Target: Immunity protein 12 domain-containing protein from Apibacter adventoris: MDIYLNSAFGGESKAKNTLFSLNIVIRKSLKKVFNDFHIEKVKEIEFYLGFNGDLTKYKETSGIYSPRYSSKKESFVVNIIFDDTKWGDNQIENKRIFITELETYFFDAGVILNNKLKKIKIEFNLNEYKARIKKALYNV

Starting minibinder: GAEEVARELLERLDMESREGQRFLQRVADYIDNELMIEFVGALMAADEERLVEVLERIEKEAPDAFDLIREYLARLGQ

The predicted pose of the binder on its target:
Amino acid sequence: MDIYLNSAFGGESKAKNTLFSLNIVIRKSLKKVFNDFHIEKVKEIEFYLGFNGDLTKYKETSGIYSPRYSSKKESFVVNIIFDDTKWGDNQIENKRIFITELETYFFDAGVILNNKLKKIKIEFNLNEYKARIKKALYNV
Amino acid sequence: GAEEVARELLERLDMESREGQRFLQRVADYIDNELMIEFVGALMAADEERLVEVLERIEKEAPDAFDLIREYLARLGQ
Repeated sequence: MDIYLNSAFGGESKAKNTLFSLNIVIRKSLKKVFNDFHIEKVKEIEFYLGFNGDLTKYKETSGIYSPRYSSKKESFVVNIIFDDTKWGDNQIENKRIFITELETYFFDAGVILNNKLKKIKIEFNLNEYKARIKKALYNV
Repeated sequence: GAEEVARELLERLDMESREGQRFLQRVADYIDNELMIEFVGALMAADEERLVEVLERIEKEAPDAFDLIREYLARLGQ
């Protein structure tokens, strides 16, 4: 199963530089950990990671937005908005906050995907999905 | 070679676009994390000399990644 982590918004956020390198490492870990994890009719999961620093114009709070599944494309796509107003100059602390929020949102994305797949009578091991998310995030 | 590829990347790669980001994530599949971080660092700094040095390492150590980069640039040139 392929996994992609894209930045949803361009902007002047300090988080952007911190996240670019970190997302590459996280995505590689996710792909490695999920290599042998299969969900019927899901070939790809794609995350768009945005920041509320860019959201002041759009009034979005942190959370999951616009989850969408296509059985034809066999893809699940999710927007995730982070609250980077909590981020400061301490990059270690910024990384810790980001990883903590990623774990929560990736878990919630899994629940949403599970609910969408149930409508077409497809099941996957949600507990194993969550365990693999945790493994991927704490091996970076 | 690496000098031409570096110049084309700095001129044509949109690191913020979906396709640019997916391209970089696919390149990362072929090289180790340290080399990928150096590649991204050179791109973000727009440092042609650093980028040439990294690309020479990629060409030598991971020729499949170098081929993927050239294929991507060829598609952008159409």

All structures and binding effects described here were computed, not measured.

## Round 1

The binder was altered by M15K+F39L. Loop residue M15 had rested against target F20, while F39 had no lasting target contact. The predicted grip stayed about as it was, and the starting sequence remained the parent. K15 only grazed F20, L39 made no contact, and binder V40 gained target S21, perhaps offsetting the loss.

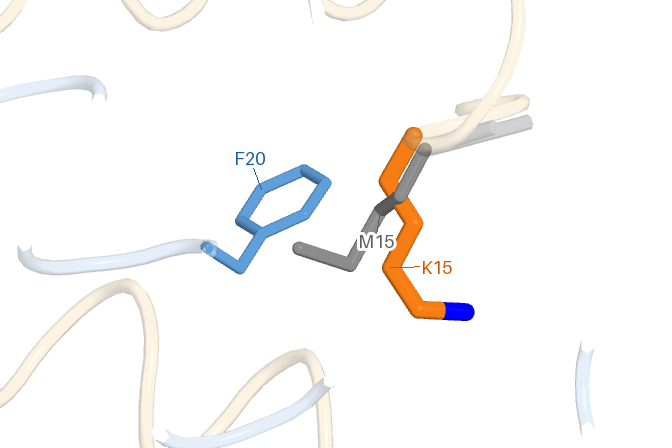
M15K beside target F20, with the old side chain gray, the new one orange and target residues blue. Each close-up shows one of several predicted models, with close polar atoms joined by dashes; the text goes by what most predictions agree on, which may be fewer bonds.

## Round 2

E16Q+N33D+I37D changed binder residues that had formed a salt bridge with target K16, hydrogen-bonded to K28 and brushed V25, respectively. Following these changes, predicted binding was greatly reduced, with no reliable placement on the target. Losing the charge pair or putting an acid beside nonpolar V25 could have been responsible.

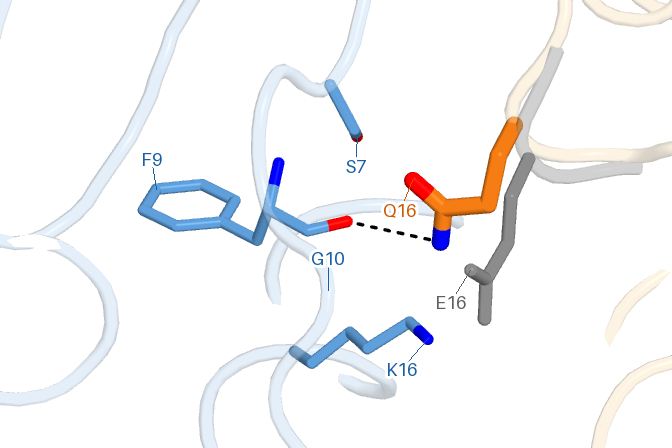
E16Q with target S7, F9, G10 and K16.

## Round 3

In D29L+D32S, D29 had formed salt bridges with target R27 and K31, and D32 had lightly touched K28. The pair seemed to hurt badly, leaving the modelled binding mode uncertain. Removing acids from beside this basic target helix probably cost electrostatic attraction.

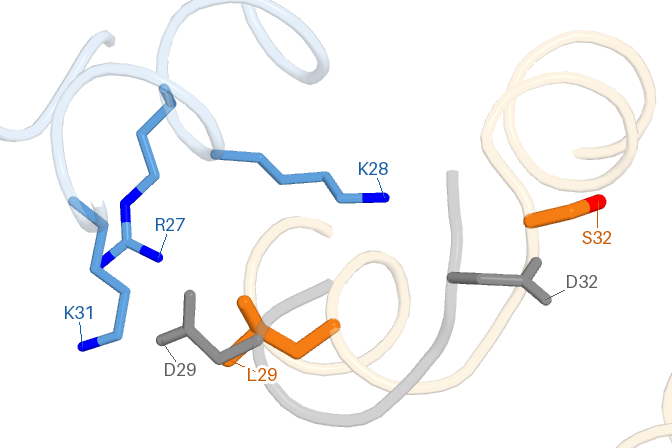
D29L+D32S with target R27, K28 and K31.

## Round 4

The binder was altered by R26H+L68E. R26 had skimmed target Y4 and R27, and L68 had no steady contact. The predicted grip tightened, making this the parent sequence. H26 hydrogen-bonded to target Y4, binder E16 gained contact with target F9, and E68 stayed off the interface. Histidine plausibly suited the tyrosine while easing repulsion from R27.

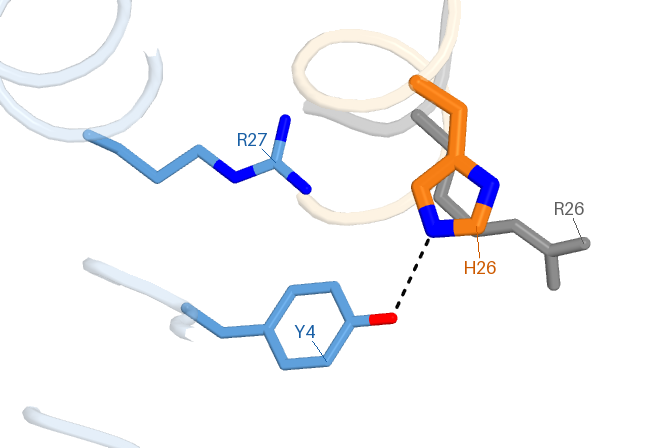
R26H with target Y4 and R27.

## Round 5

R18K+Q25M+D29N changed three polar residues of binder helix 2. R18 had bonded to target E46 and Y48, Q25 to the L5 backbone, N6 and R27, and D29 to R27 and K31. Afterward, predicted binding was sharply reduced and no dependable complex emerged. Methionine lacks glutamine's hydrogen-bonding amide and asparagine lacks aspartate's charge, but the effects could not be separated.

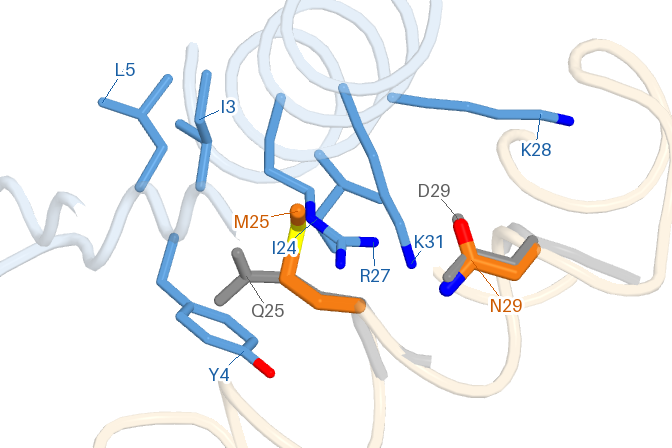
Q25M+D29N laid onto the parent's pose, with target Y4, L5, R27 and K31.

## Round 6

In H26R+D67E+R75E, only H26 had a steady target contact, its hydrogen bond to Y4. The changes seemed to hurt predicted binding. R26 again merely skimmed Y4 and R27, binder E16 lost target F9, and neither new glutamate engaged the target. This mirrored round 4 and supported histidine at 26, without isolating it.

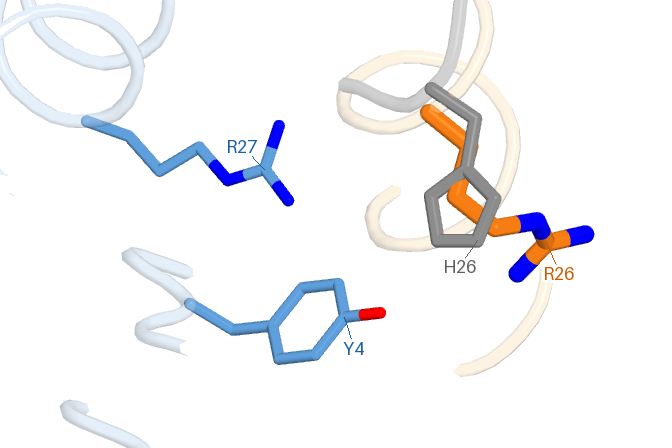
H26R with target Y4 and R27.

## Round 7

The binder was altered by R18T+I31L. R18 had formed a salt bridge with target E46 and a hydrogen bond with Y48, while I31's backbone had bonded to K28. The predicted grip loosened. L31 kept that backbone bond, but T18 hardly reached N6, E46 or Y48. Threonine's short, neutral side chain was the likelier cause, despite added contacts from binder A28 and M36.

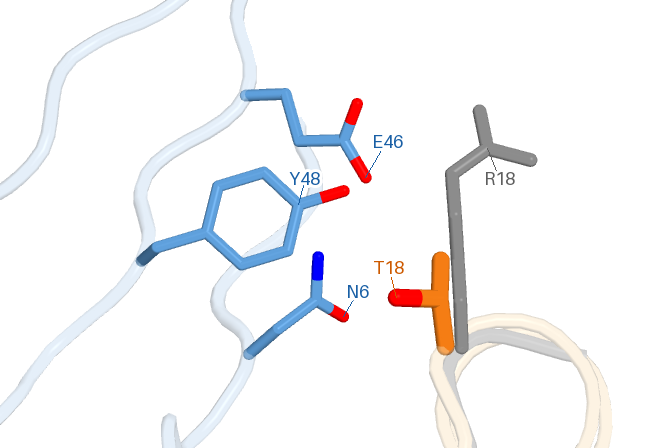
R18T with target N6, E46 and Y48.

## Round 8

E16F+D29N replaced the binder acids that had lain against target F9 and paired with R27 and K31, respectively. Following this, predicted binding fell steeply, with no trustworthy arrangement of the chains. Every variant that neutralized D29 fared similarly, suggesting its charge mattered, though bulky F16 might also have crowded the target loop.

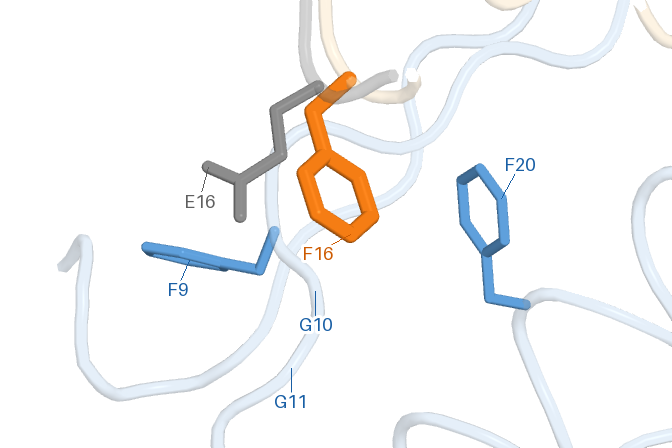
E16F with target F9, G10, G11 and F20.

## Round 9

E38Q+G41D changed two positions on binder helix 3, neither in steady contact with the target. The changes seemed to help predicted binding, and this became the parent sequence. D41 just brushed target S21, and Q38 made no lasting contact, which did little to explain the gain. Replacing flexible glycine may have steadied the helix.

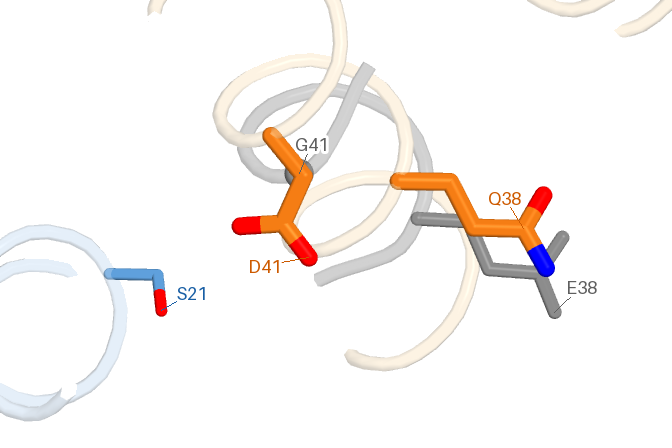
E38Q+G41D with target S21.

## Round 10

The binder was altered by M36A+I37V+Y72F. M36 had leaned on target I24 and I37 on V25, while Y72 had no steady contact. The predicted grip tightened, and all three changes entered the parent sequence. A36 only grazed target I24 and K28, V37 met S21, and F72 stayed off the interface. Binder V40 gained target I24 and A28 gained K28, although N33 lost its hydrogen bond to K28. Smaller side chains may have let the helices settle together.

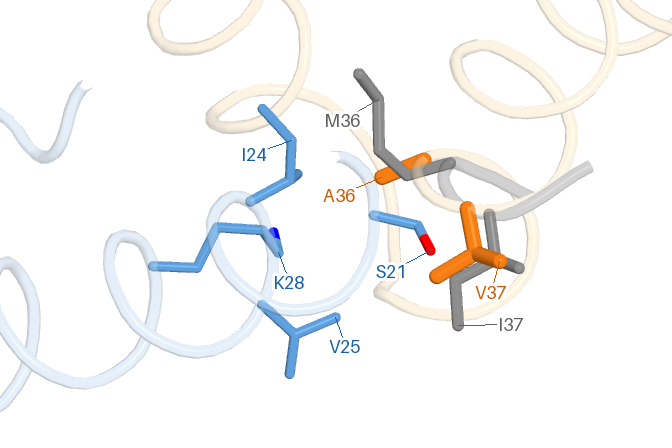
M36A+I37V with target S21, I24, V25 and K28.

## Round 11

In Q25L+D41N, Q25 had lain against target Y4 and R27 and hydrogen-bonded to L5, N6 and R27, whereas D41 had scarcely reached S21. With these changes, predicted binding was greatly reduced and the binder's position became uncertain. Leucine's inability to make side-chain hydrogen bonds was the more plausible cause.

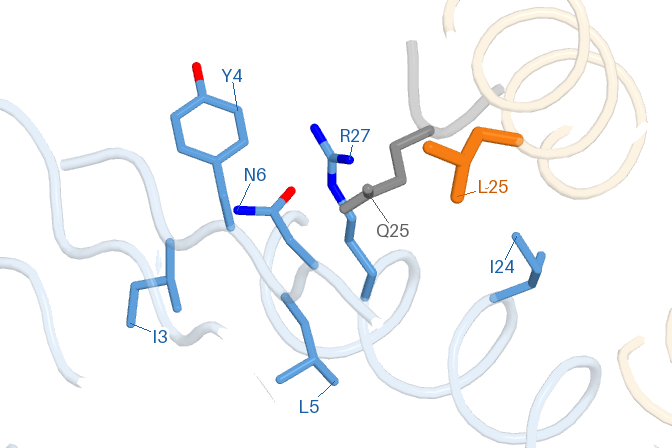
Q25L with target Y4, L5, N6 and R27.

## Round 12

R22A+L24W+N33K came next. R22 had contacted target Y4 and formed salt bridges with E44 and E46, L24 had grazed I24, and N33 had rested on V25. The set seemed very harmful, yielding no credible modelled complex. Alanine removed the charge pairing, tryptophan may have been too large, and lysine may have repelled target K28.

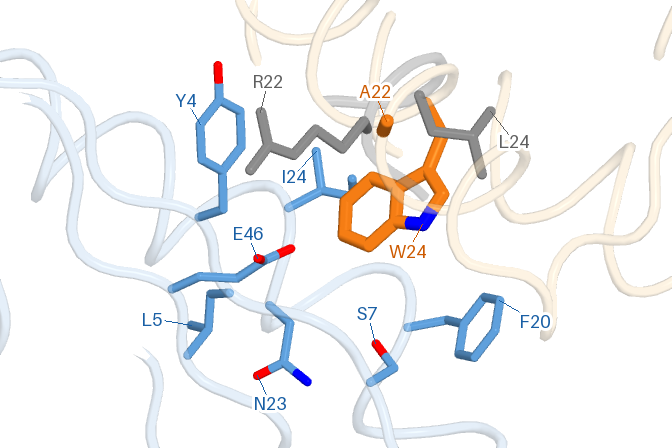
R22A+L24W laid onto the parent's pose, with target Y4, F20, I24 and E46.

## Round 13

The binder was altered by R22N+V40H. R22 had engaged target Y4, E44 and E46, and V40 had nestled among F20, S21 and I24. The predicted grip loosened greatly. N22 kept Y4 but lost the salt bridges, and H40 kept only F20 and I24. Binder M15 and A28 also lost packing, while N33 gained target K28. Both the missing charge and a polar ring on a greasy patch probably cost something.

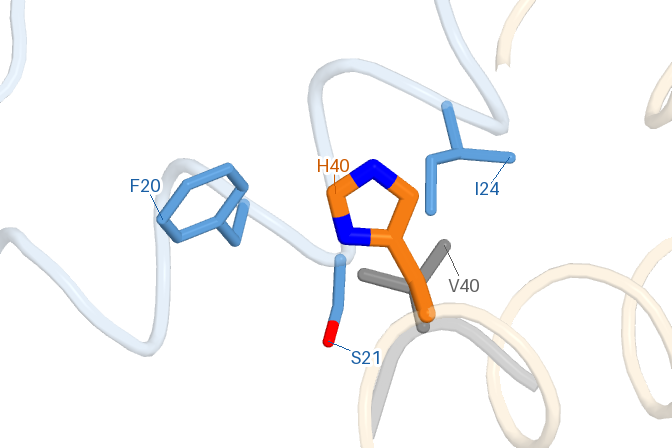
V40H with target F20, S21 and I24.

## Round 14

In R18A+A36R, R18 had bonded to target E44, E46 and Y48, and A36 had lightly touched I24 and K28. Following the pair, predicted binding dropped sharply, without a reliable binding mode. Alanine could not pair with the acids, and arginine at 36 likely clashed in size and charge with the target helix around R27 and K28.

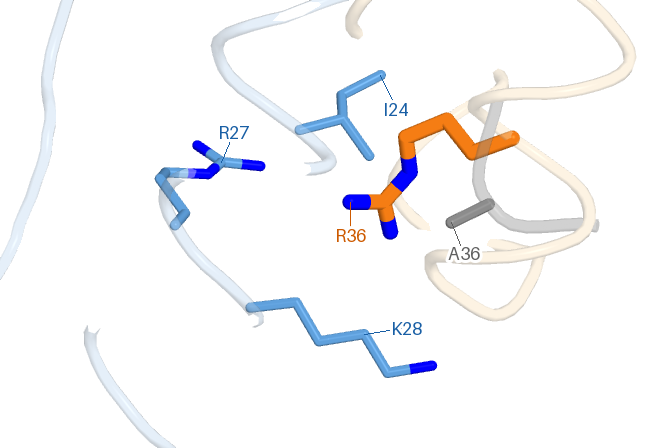
A36R with target I24, R27 and K28.

## Round 15

R18A+L24K changed the same arginine, partner to target E44, E46 and Y48, along with a leucine that had grazed target I24. The changes seemed to hurt predicted binding severely. A18 only brushed Y48, and K24 had no steady contact. Binder E16 lost target F9, and N33 shifted from V25 to K28. The missing salt bridges probably mattered, and lysine may have disturbed the binder's own packing.

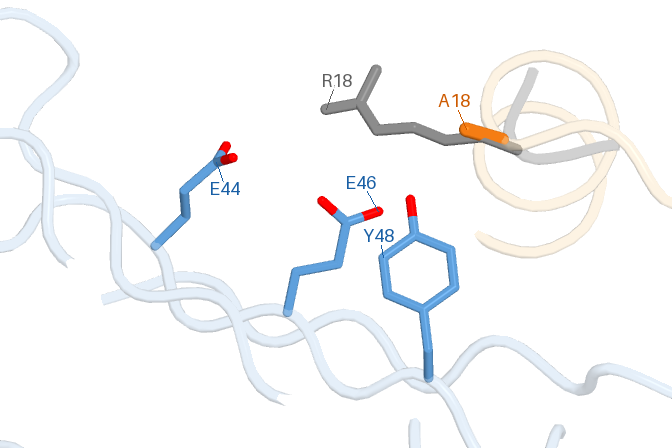
R18A with target E44, E46 and Y48.

## Round 16

The binder was altered by Q25Y+M44A. Q25 had hydrogen-bonded to target L5, N6 and R27, and M44 had covered F20. The predicted grip loosened greatly. Y25 lay against Y4, L5, I24 and R27 and kept the L5 backbone bond, but the bonds to N6 and R27 vanished, as did binder H26's hold on Y4. A44 touched N17 instead of F20. The ring's broader packing apparently could not make up for these losses.

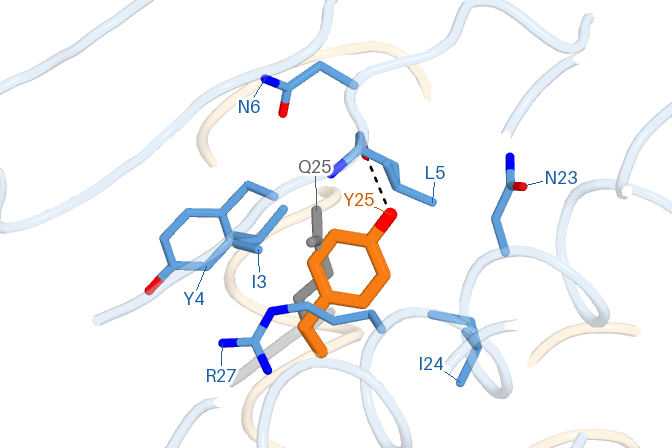
Q25Y with target Y4, L5, N6, I24 and R27.

## Round 17

Q25I+H26Y changed neighbors that had both contacted target Y4, with H26 hydrogen-bonding to it and Q25 to L5, N6 and R27. Afterward, predicted binding was greatly reduced, and the binder could not be placed with confidence. Isoleucine, like the other replacements at 25, lacked the amide that seemed to fit this site, though tyrosine's bulk at 26 may have contributed.

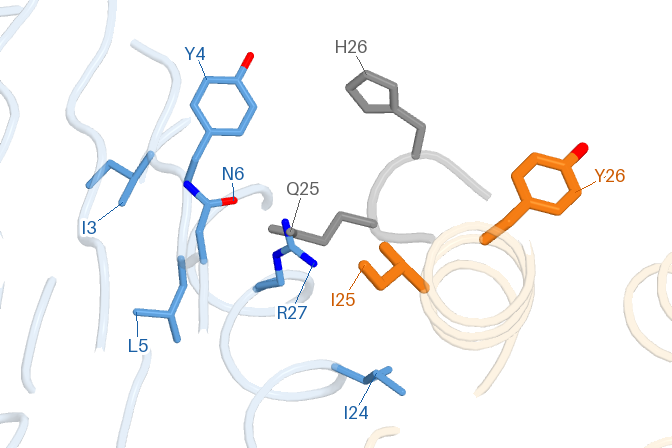
Q25I+H26Y with target Y4, L5, N6 and R27.

## Final design

The best design came from round 10 and carried R26H+M36A+I37V+E38Q+G41D+L68E+Y72F. It was predicted to bind far better than the start, with a confidently modelled interface.

Final sequence: GAEEVARELLERLDMESREGQRFLQHVADYIDNELAVQFVDALMAADEERLVEVLERIEKEAPDAFDEIREFLARLGQ

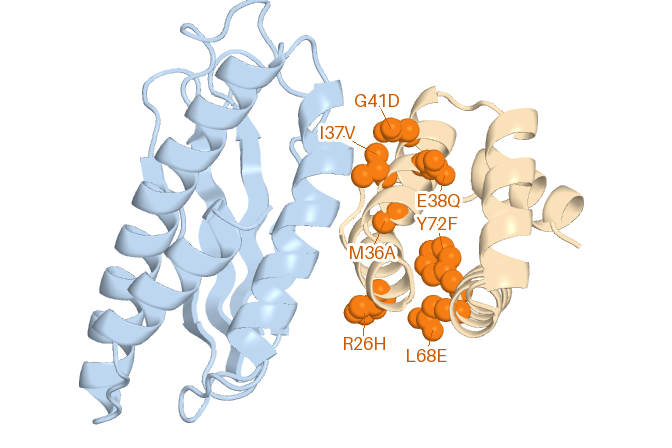
The final complex, with the target pale blue, the binder pale orange and side chains that differ from the start as orange spheres.

## What the predictions favor

The predictions favor a binder whose helix 2 matches the target's polar groups. That means arginines at 18 and 22 facing target E44 and E46, glutamine at 25 bonding to the L5 backbone and N6, histidine at 26 against Y4, and aspartate at 29 beside R27 and K31. Binder Q21 also bonds to the target S7 backbone, E16 pairs with K16, and the backbones of A28 and I31 hold K28.

On binder helix 3, they favor small nonpolar residues at 36, 37 and 40 against target F20, S21 and I24, with M44 and loop residue M15 covering F20. They disfavor neutralizing the charged anchors, replacing Q25 with hydrophobic or aromatic residues, and putting bulky or charged groups at 24, 36 or 37, or a polar ring at 40. Because changes always came in groups, each preference remains an inference, best supported at positions 18, 25 and 29.